# Shaping a nanobody against MutS

Our target is the bacterial DNA mismatch repair protein MutS, possibly just one domain of it.

Target sequence: MSDKYEVQEYPINGMLDLHAFKPNEINSLIPEYITECINRNIVEIRIIHGKGKGVLRRGVHAILERDPRVISFEMAKDRSSWGATIVHLTPAL

Starting nanobody, numbered sequentially along the chain: QVQLQESGGGLVQPGGSLRLSCAASGSGFRIRSMGWYRQAPGKQREQVATITSGGKADYADSVKGRFTISRDNAKNTVYLQMNSLKPEDTAVYYCNALALANPDIFSLSWGQGTQVTVSS

Every structure and outcome we discuss is a computed prediction, and none has been measured.

## 1. Ser33Ala, Leu98Tyr and Leu108Ile

We begin with three mutations. In the binder's CDR1, Ser33 hydrogen-bonds to target Ser28. In CDR3, Leu98 rests on the target's helical Leu29 and Glu32, while Leu108 touches target Gln8 and Phe21.

With Ser33Ala, Leu98Tyr and Leu108Ile in place, predicted binding falls, so we keep the parent sequence. Ala33 now meets target Glu32, Tyr98 hydrogen-bonds to the backbone of target Glu25, and Ile108 shifts its packing from Gln8 to Tyr10. We cannot single out a culprit.

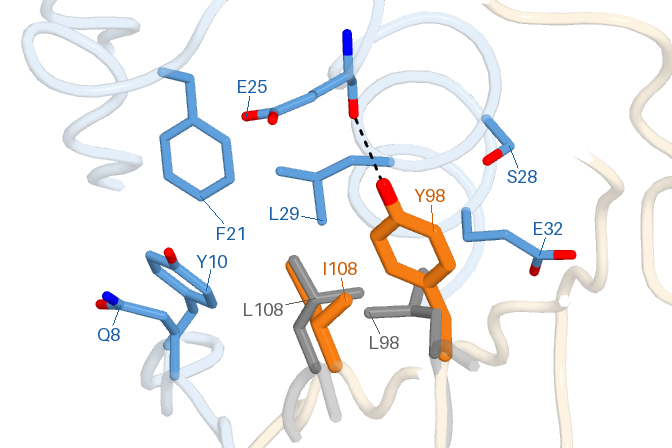
Leu108Ile and Leu98Tyr near target Gln8, Tyr10, Phe21, Glu25 and Leu29, with old side chains gray, new ones orange and target residues blue. Dashes in these pictures mark polar contacts in a single prediction; the text goes by what most predictions agree on, which may be fewer bonds.

## 2. Arg32Lys

The binder's Arg32, in CDR1, forms salt bridges with Glu32 and Glu36 on the target's helix.

Bottom line on Arg32Lys: predicted binding is essentially unaffected, and the parent sequence stays. Lysine still leans on Glu32 but bridges only to Glu36. A long, positive side chain seems to be enough for this acidic patch.

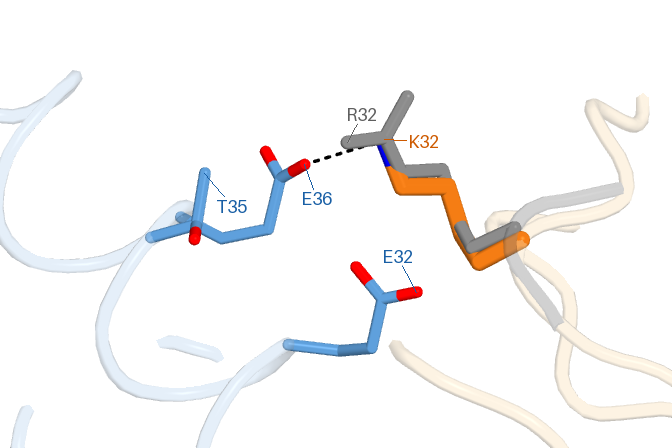
Arg32Lys beside target Glu32, Thr35 and Glu36.

## 3. Phe106His

Now to CDR3, where binder Phe106 pairs its backbone with target Tyr10 and sets its ring against target Ile12, Glu32, Tyr33 and Glu36.

Where Phe106His is made, modelled affinity drops sharply, and we discard the candidate. No reliable bound arrangement emerges. Histidine is polar, and this niche between strand and helix probably prefers a greasy occupant.

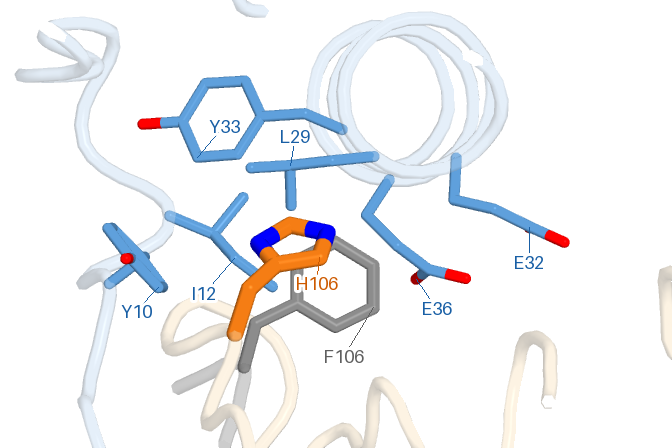
Phe106His, laid onto the earlier design's pose, among target Tyr10, Ile12, Glu32 and Tyr33.

## 4. Arg32Gln, Leu100Asn and Phe106Lys

Here we change the binder's salt-bridging Arg32, the niche-filling Phe106, and CDR3's Leu100, which lies against target Glu36.

With Arg32Gln, Leu100Asn and Phe106Lys, this binder is predicted to grip the target far worse, so none is kept. Its position on the target becomes uncertain. Removing the charge at 32 or putting one in the niche could each be costly, but we cannot separate the effects.

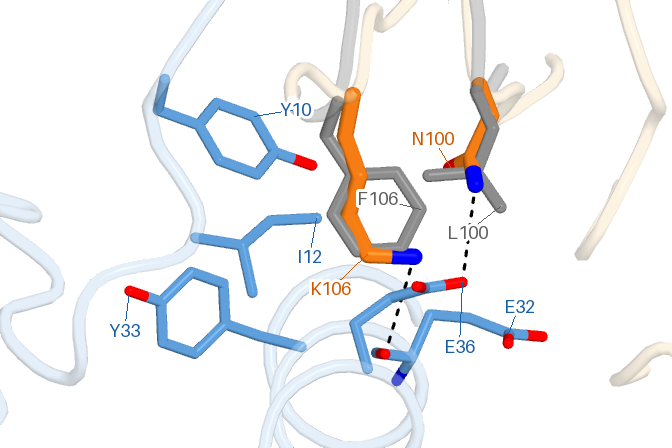
Phe106Lys and Leu100Asn with target Tyr10, Ile12, Tyr33 and Glu36.

## 5. Asp58Asn

Over in CDR2, binder Asp58 hydrogen-bonds to Asn27 on the target's helix.

Asp58Asn probably makes little difference to predicted binding, and we stay with the parent sequence. The asparagine finds no lasting partner, which suggests that the original bond contributes little.

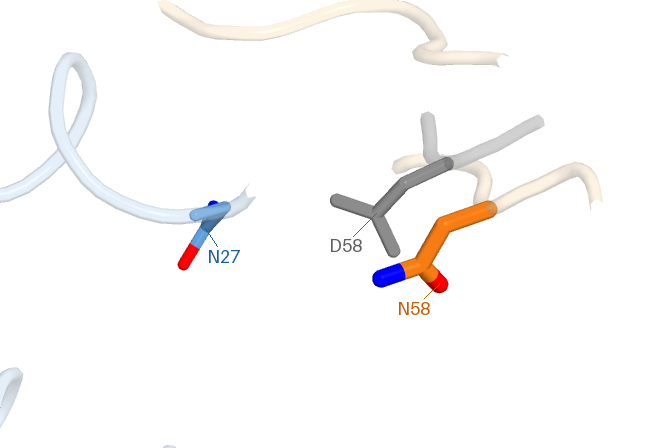
Asp58Asn next to target Asn27.

## 6. Ser33Asn, Thr52Arg and Leu100Met

This candidate alters binder Ser33, bonded to target Ser28; CDR2's Thr52, which only grazes target Glu32; and Leu100, lying on target Glu36.

With Ser33Asn, Thr52Arg and Leu100Met in place, computed binding stays roughly level, and the parent sequence stands. Asn33 rests on target Glu32, Arg52 forms a salt bridge to it, and Met100 still touches Glu36. Meanwhile, the binder's framework loses packing against target Lys22, Asn24 and Glu25, so gains and losses may cancel.

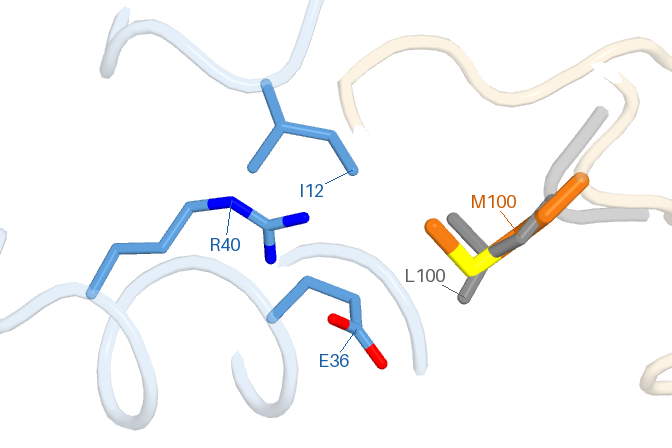
Leu100Met near target Ile12, Glu36 and Arg40.

## 7. Ser33Thr

Let's take binder Ser33 alone, with its hydrogen bond to target Ser28.

Bottom line on Ser33Thr: improved predicted binding, and this becomes our parent sequence. Threonine nestles against Ser28 and hydrogen-bonds to target Glu32 instead. It keeps a hydroxyl and adds a methyl group, which plausibly lets one small residue both bond to the helix and fit snugly against it.

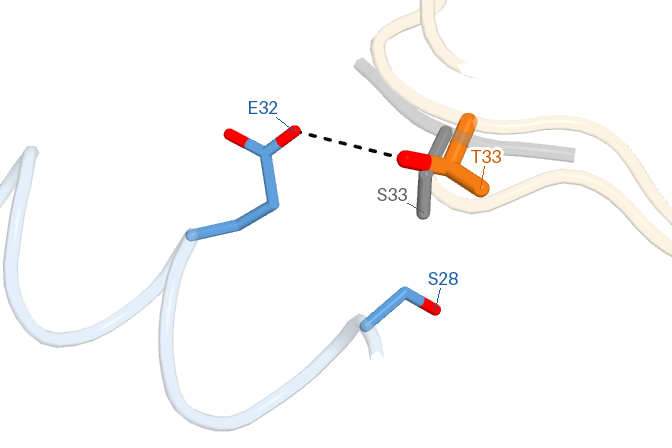
Ser33Thr with target Ser28 and Glu32.

## 8. Arg32His

We return to binder Arg32 and its salt bridges to target Glu32 and Glu36.

Where Arg32His is made, predicted affinity falls steeply, so arginine stays. The complex has no dependable geometry. Histidine is shorter and mostly uncharged at neutral pH, so it likely cannot engage the glutamates as arginine and lysine do.

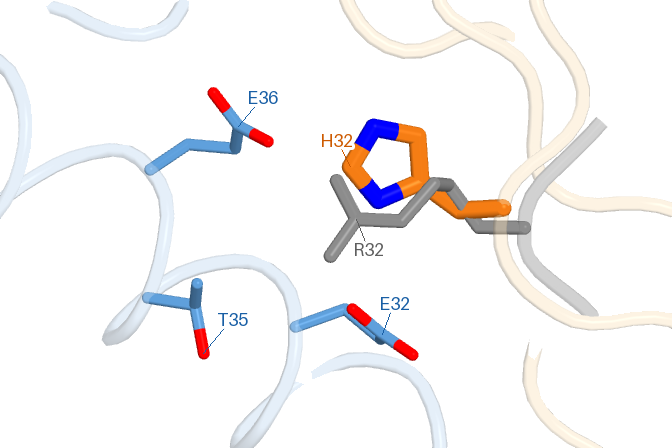
Arg32His facing target Glu32, Thr35 and Glu36.

## 9. Arg32Tyr

Next we give that same glutamate-facing binder position a large ring with a hydroxyl.

With Arg32Tyr, this binder is expected to grip the target much worse, and we set it aside. Again we get no trustworthy placement. Tyrosine can reach and hydrogen-bond, so the missing ingredient appears to be positive charge.

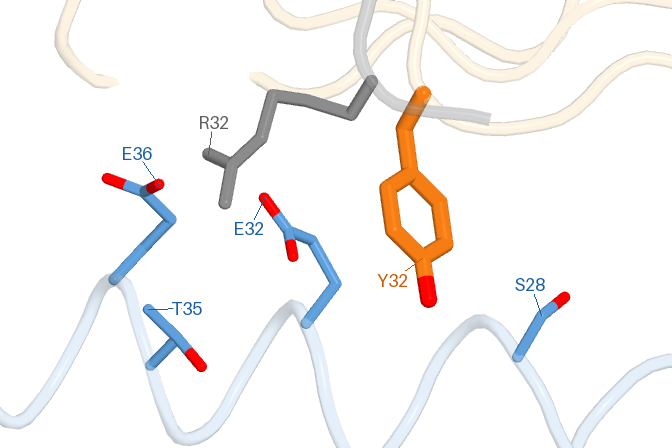
Arg32Tyr near target Ser28, Glu32, Thr35 and Glu36.

## 10. Leu108Val

Binder Leu108 pairs its backbone with Gln8 in the target's strand, and its side chain touches Gln8 and target Phe21.

Leu108Val probably impairs binding, by the prediction, so leucine remains. Valine preserves the backbone pairing and the Phe21 contact but trades packing on Gln8 for Tyr10, as isoleucine did. Elsewhere, binder Phe106 shifts from target Glu36 toward Leu29. Perhaps valine gives up reach without offering a new bond, though the contacts don't settle it.

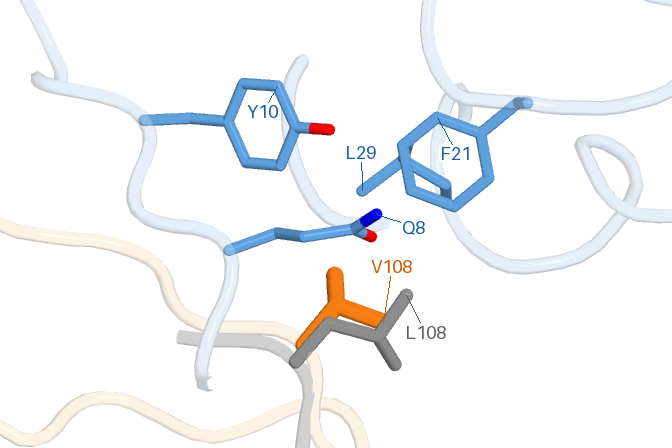
Leu108Val among target Gln8, Tyr10, Phe21 and Leu29.

## 11. Arg32Asn, Asp104Ile and Ile105Thr

Along with the binder's Arg32, we change two CDR3 residues. Asp104 pairs its backbone with target Ile12 and forms a salt bridge with target Arg40, while Ile105 lies on target Glu9.

With Arg32Asn, Asp104Ile and Ile105Thr in place, predicted binding falls a long way, and all three are dropped. No convincing complex forms. Losing the charge at 32 might suffice to explain this, so we learn little about the other positions.

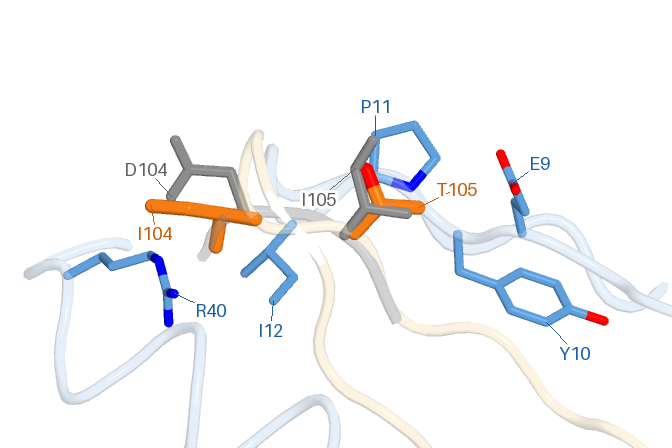
Asp104Ile and Ile105Thr with target Glu9, Ile12 and Arg40.

## 12. Thr33Arg

The binder's Thr33 sits against target Ser28 and hydrogen-bonds to target Glu32.

Bottom line on Thr33Arg: poorer predicted binding, so we keep threonine. Arginine still touches Ser28 and makes a salt bridge to Glu32, but the binder's framework Tyr37 loses contact with target Glu25. The extra bulk may disturb how the binder sits. Notice that a new salt bridge guarantees nothing.

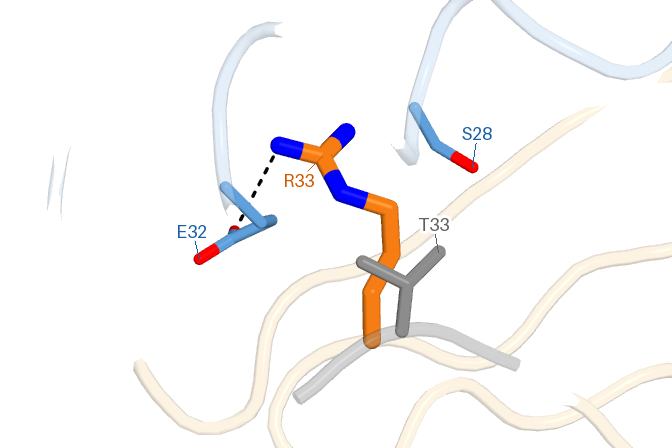
Thr33Arg beside target Ser28 and Glu32.

## 13. Phe106Trp

Back to binder Phe106, tucked against target Ile12, Tyr33 and the helix glutamates.

Where Phe106Trp is made, computed affinity plunges, and the parent sequence stays. The binder cannot be placed with any assurance. Tryptophan is largely hydrophobic, so the likely trouble is size: its double ring may not fit.

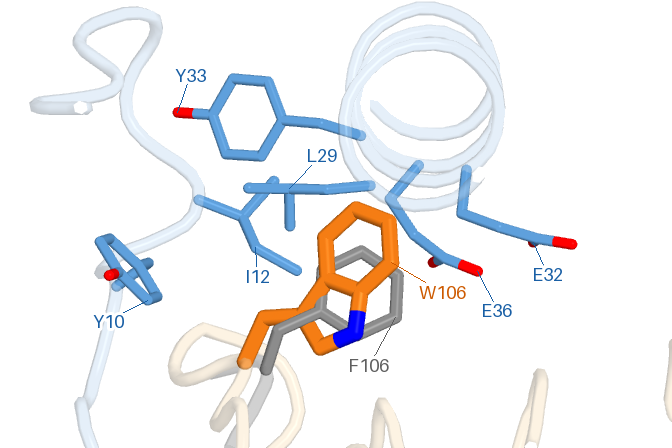
Phe106Trp amid target Tyr10, Ile12, Leu29, Glu32, Tyr33 and Glu36.

## 14. Leu100Val

Binder Leu100 rests on Glu36 of the target's helix.

With Leu100Val, this binder is predicted to grip the target about the same, and we don't adopt it. Valine maintains the Glu36 contact, suggesting that exact side-chain length matters little here.

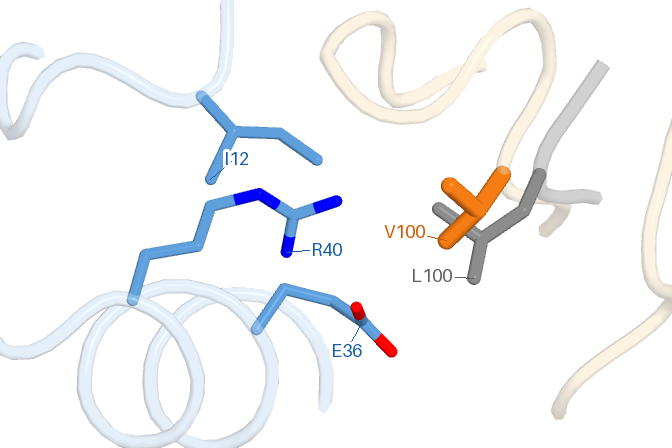
Leu100Val alongside target Ile12, Glu36 and Arg40.

## 15. Phe106Leu

Now we exchange the ring of binder Phe106, which contacts target Ile12, Glu32, Tyr33 and Glu36, for a branched hydrocarbon.

Phe106Leu probably improves binding, according to the prediction, and it joins Thr33 in the parent sequence. Leucine retains the backbone pairing with target Tyr10 and still meets Ile12, Glu32 and Tyr33. Binder Thr33 and Leu98 also gain packing on the helix. A compact, nonpolar residue may let the surfaces settle together, so aromaticity seems unnecessary.

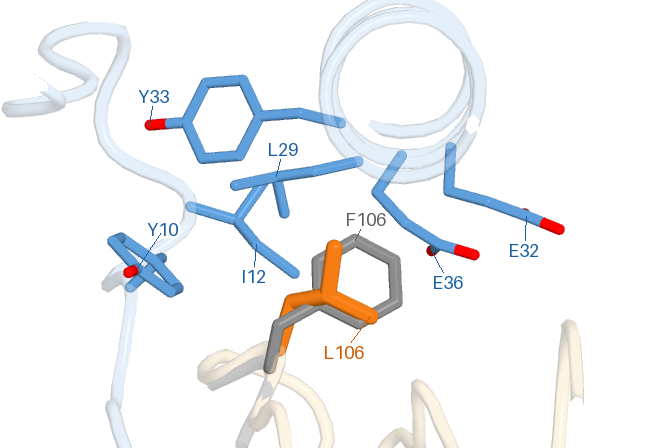
Phe106Leu among target Tyr10, Ile12, Glu32 and Tyr33.

## 16. Arg32Lys, Leu98Ile and Leu108Thr

In the parent sequence, Arg32 bridges to both helix glutamates, Leu98 covers target Ser28, Leu29 and Glu32, and Leu108 touches target Phe21.

With Arg32Lys, Leu98Ile and Leu108Thr in place, predicted binding rises, and we carry all three forward. Lys32 keeps the Glu36 salt bridge, and Ile98 covers the same patch as before. Thr108, still paired with target Gln8, leaves Phe21 for Tyr10 and hydrogen-bonds to target Glu25. Valine has a similar shape but cannot make that bond, so the hydroxyl is a tempting explanation. The credit, however, belongs to the set.

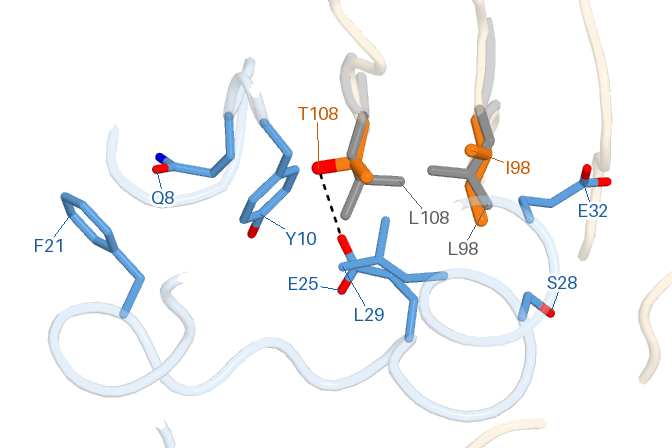
Leu108Thr and Leu98Ile with target Gln8, Tyr10, Glu25, Ser28, Leu29 and Glu32.

## 17. Thr50Val, Ile105Phe and Ser107Gly

Binder Thr50, in CDR2, just brushes target Ser28. In CDR3, Ile105 lies on target Glu9, and Ser107 skims the target's strand from Val7 to Glu9.

Bottom line on Thr50Val, Ile105Phe and Ser107Gly: much poorer predicted binding, so the parent sequence holds. Phe105 spreads over target Glu9, Tyr10 and Pro11, while Val50 and Gly107 make only glancing contact. Elsewhere, binder Gln47 loses its hydrogen bond to target Asn27, and binder Arg45 approaches the similarly charged target Lys22. Glycine might also loosen the paired backbone, but no mutation is isolated.

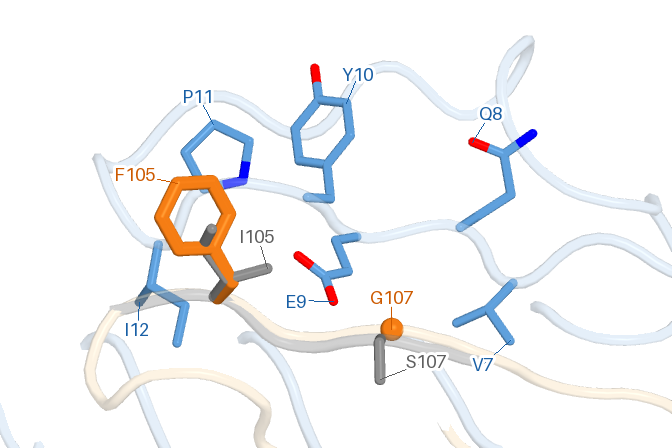
Ile105Phe and Ser107Gly along the target from Val7 to Ile12.

## 18. Leu106Pro

Binder Leu106 fills the niche by target Ile12 and Tyr33, with its backbone bonded to target Tyr10.

Where Leu106Pro is made, expected affinity collapses, and we retain leucine. No credible bound structure appears. Proline lacks a backbone amide hydrogen and restricts the chain's shape, so it likely disrupts the strand pairing.

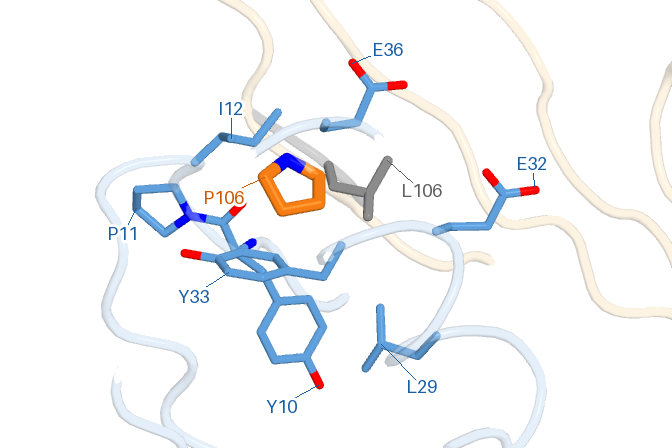
Leu106Pro, superimposed on the earlier design's pose, near target Tyr10, Ile12 and Tyr33.

## The overall best design

Candidate 16 comes out on top, carrying Arg32Lys, Ser33Thr, Leu98Ile, Phe106Leu and Leu108Thr. Its interface is confidently modelled, and its predicted binding is far better than the starting design's.

Final sequence: QVQLQESGGGLVQPGGSLRLSCAASGSGFRIKTMGWYRQAPGKQREQVATITSGGKADYADSVKGRFTISRDNAKNTVYLQMNSLKPEDTAVYYCNAIALANPDILSTSWGQGTQVTVSS

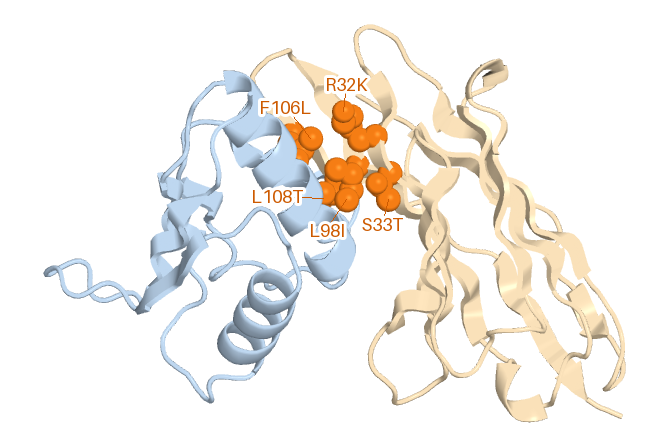
The whole final complex, with the target pale blue, the binder pale orange and side chains that differ from the start as orange spheres.

## What this target wants

The predictions favor a CDR3 that runs along the target's strand, with binder positions 104, 106 and 108 pairing their backbones with target Ile12, Tyr10 and Gln8. At 106 they favor a moderately sized hydrophobic residue, leucine above phenylalanine. Around it, the best design has aspartate at 104 facing target Arg40, isoleucine at 98 on the helix, and threonine at 108 bonding to target Glu25, although none of these was tested in isolation.

In CDR1, the predictions favor lysine or arginine at 32, facing the target's glutamates, and a small threonine at 33. Binder positions 58 and 100 look tolerant of conservative changes.

They disfavor neutral residues at 32, arginine at 33, valine at 108, and anything polar, oversized or backbone-disrupting at 106.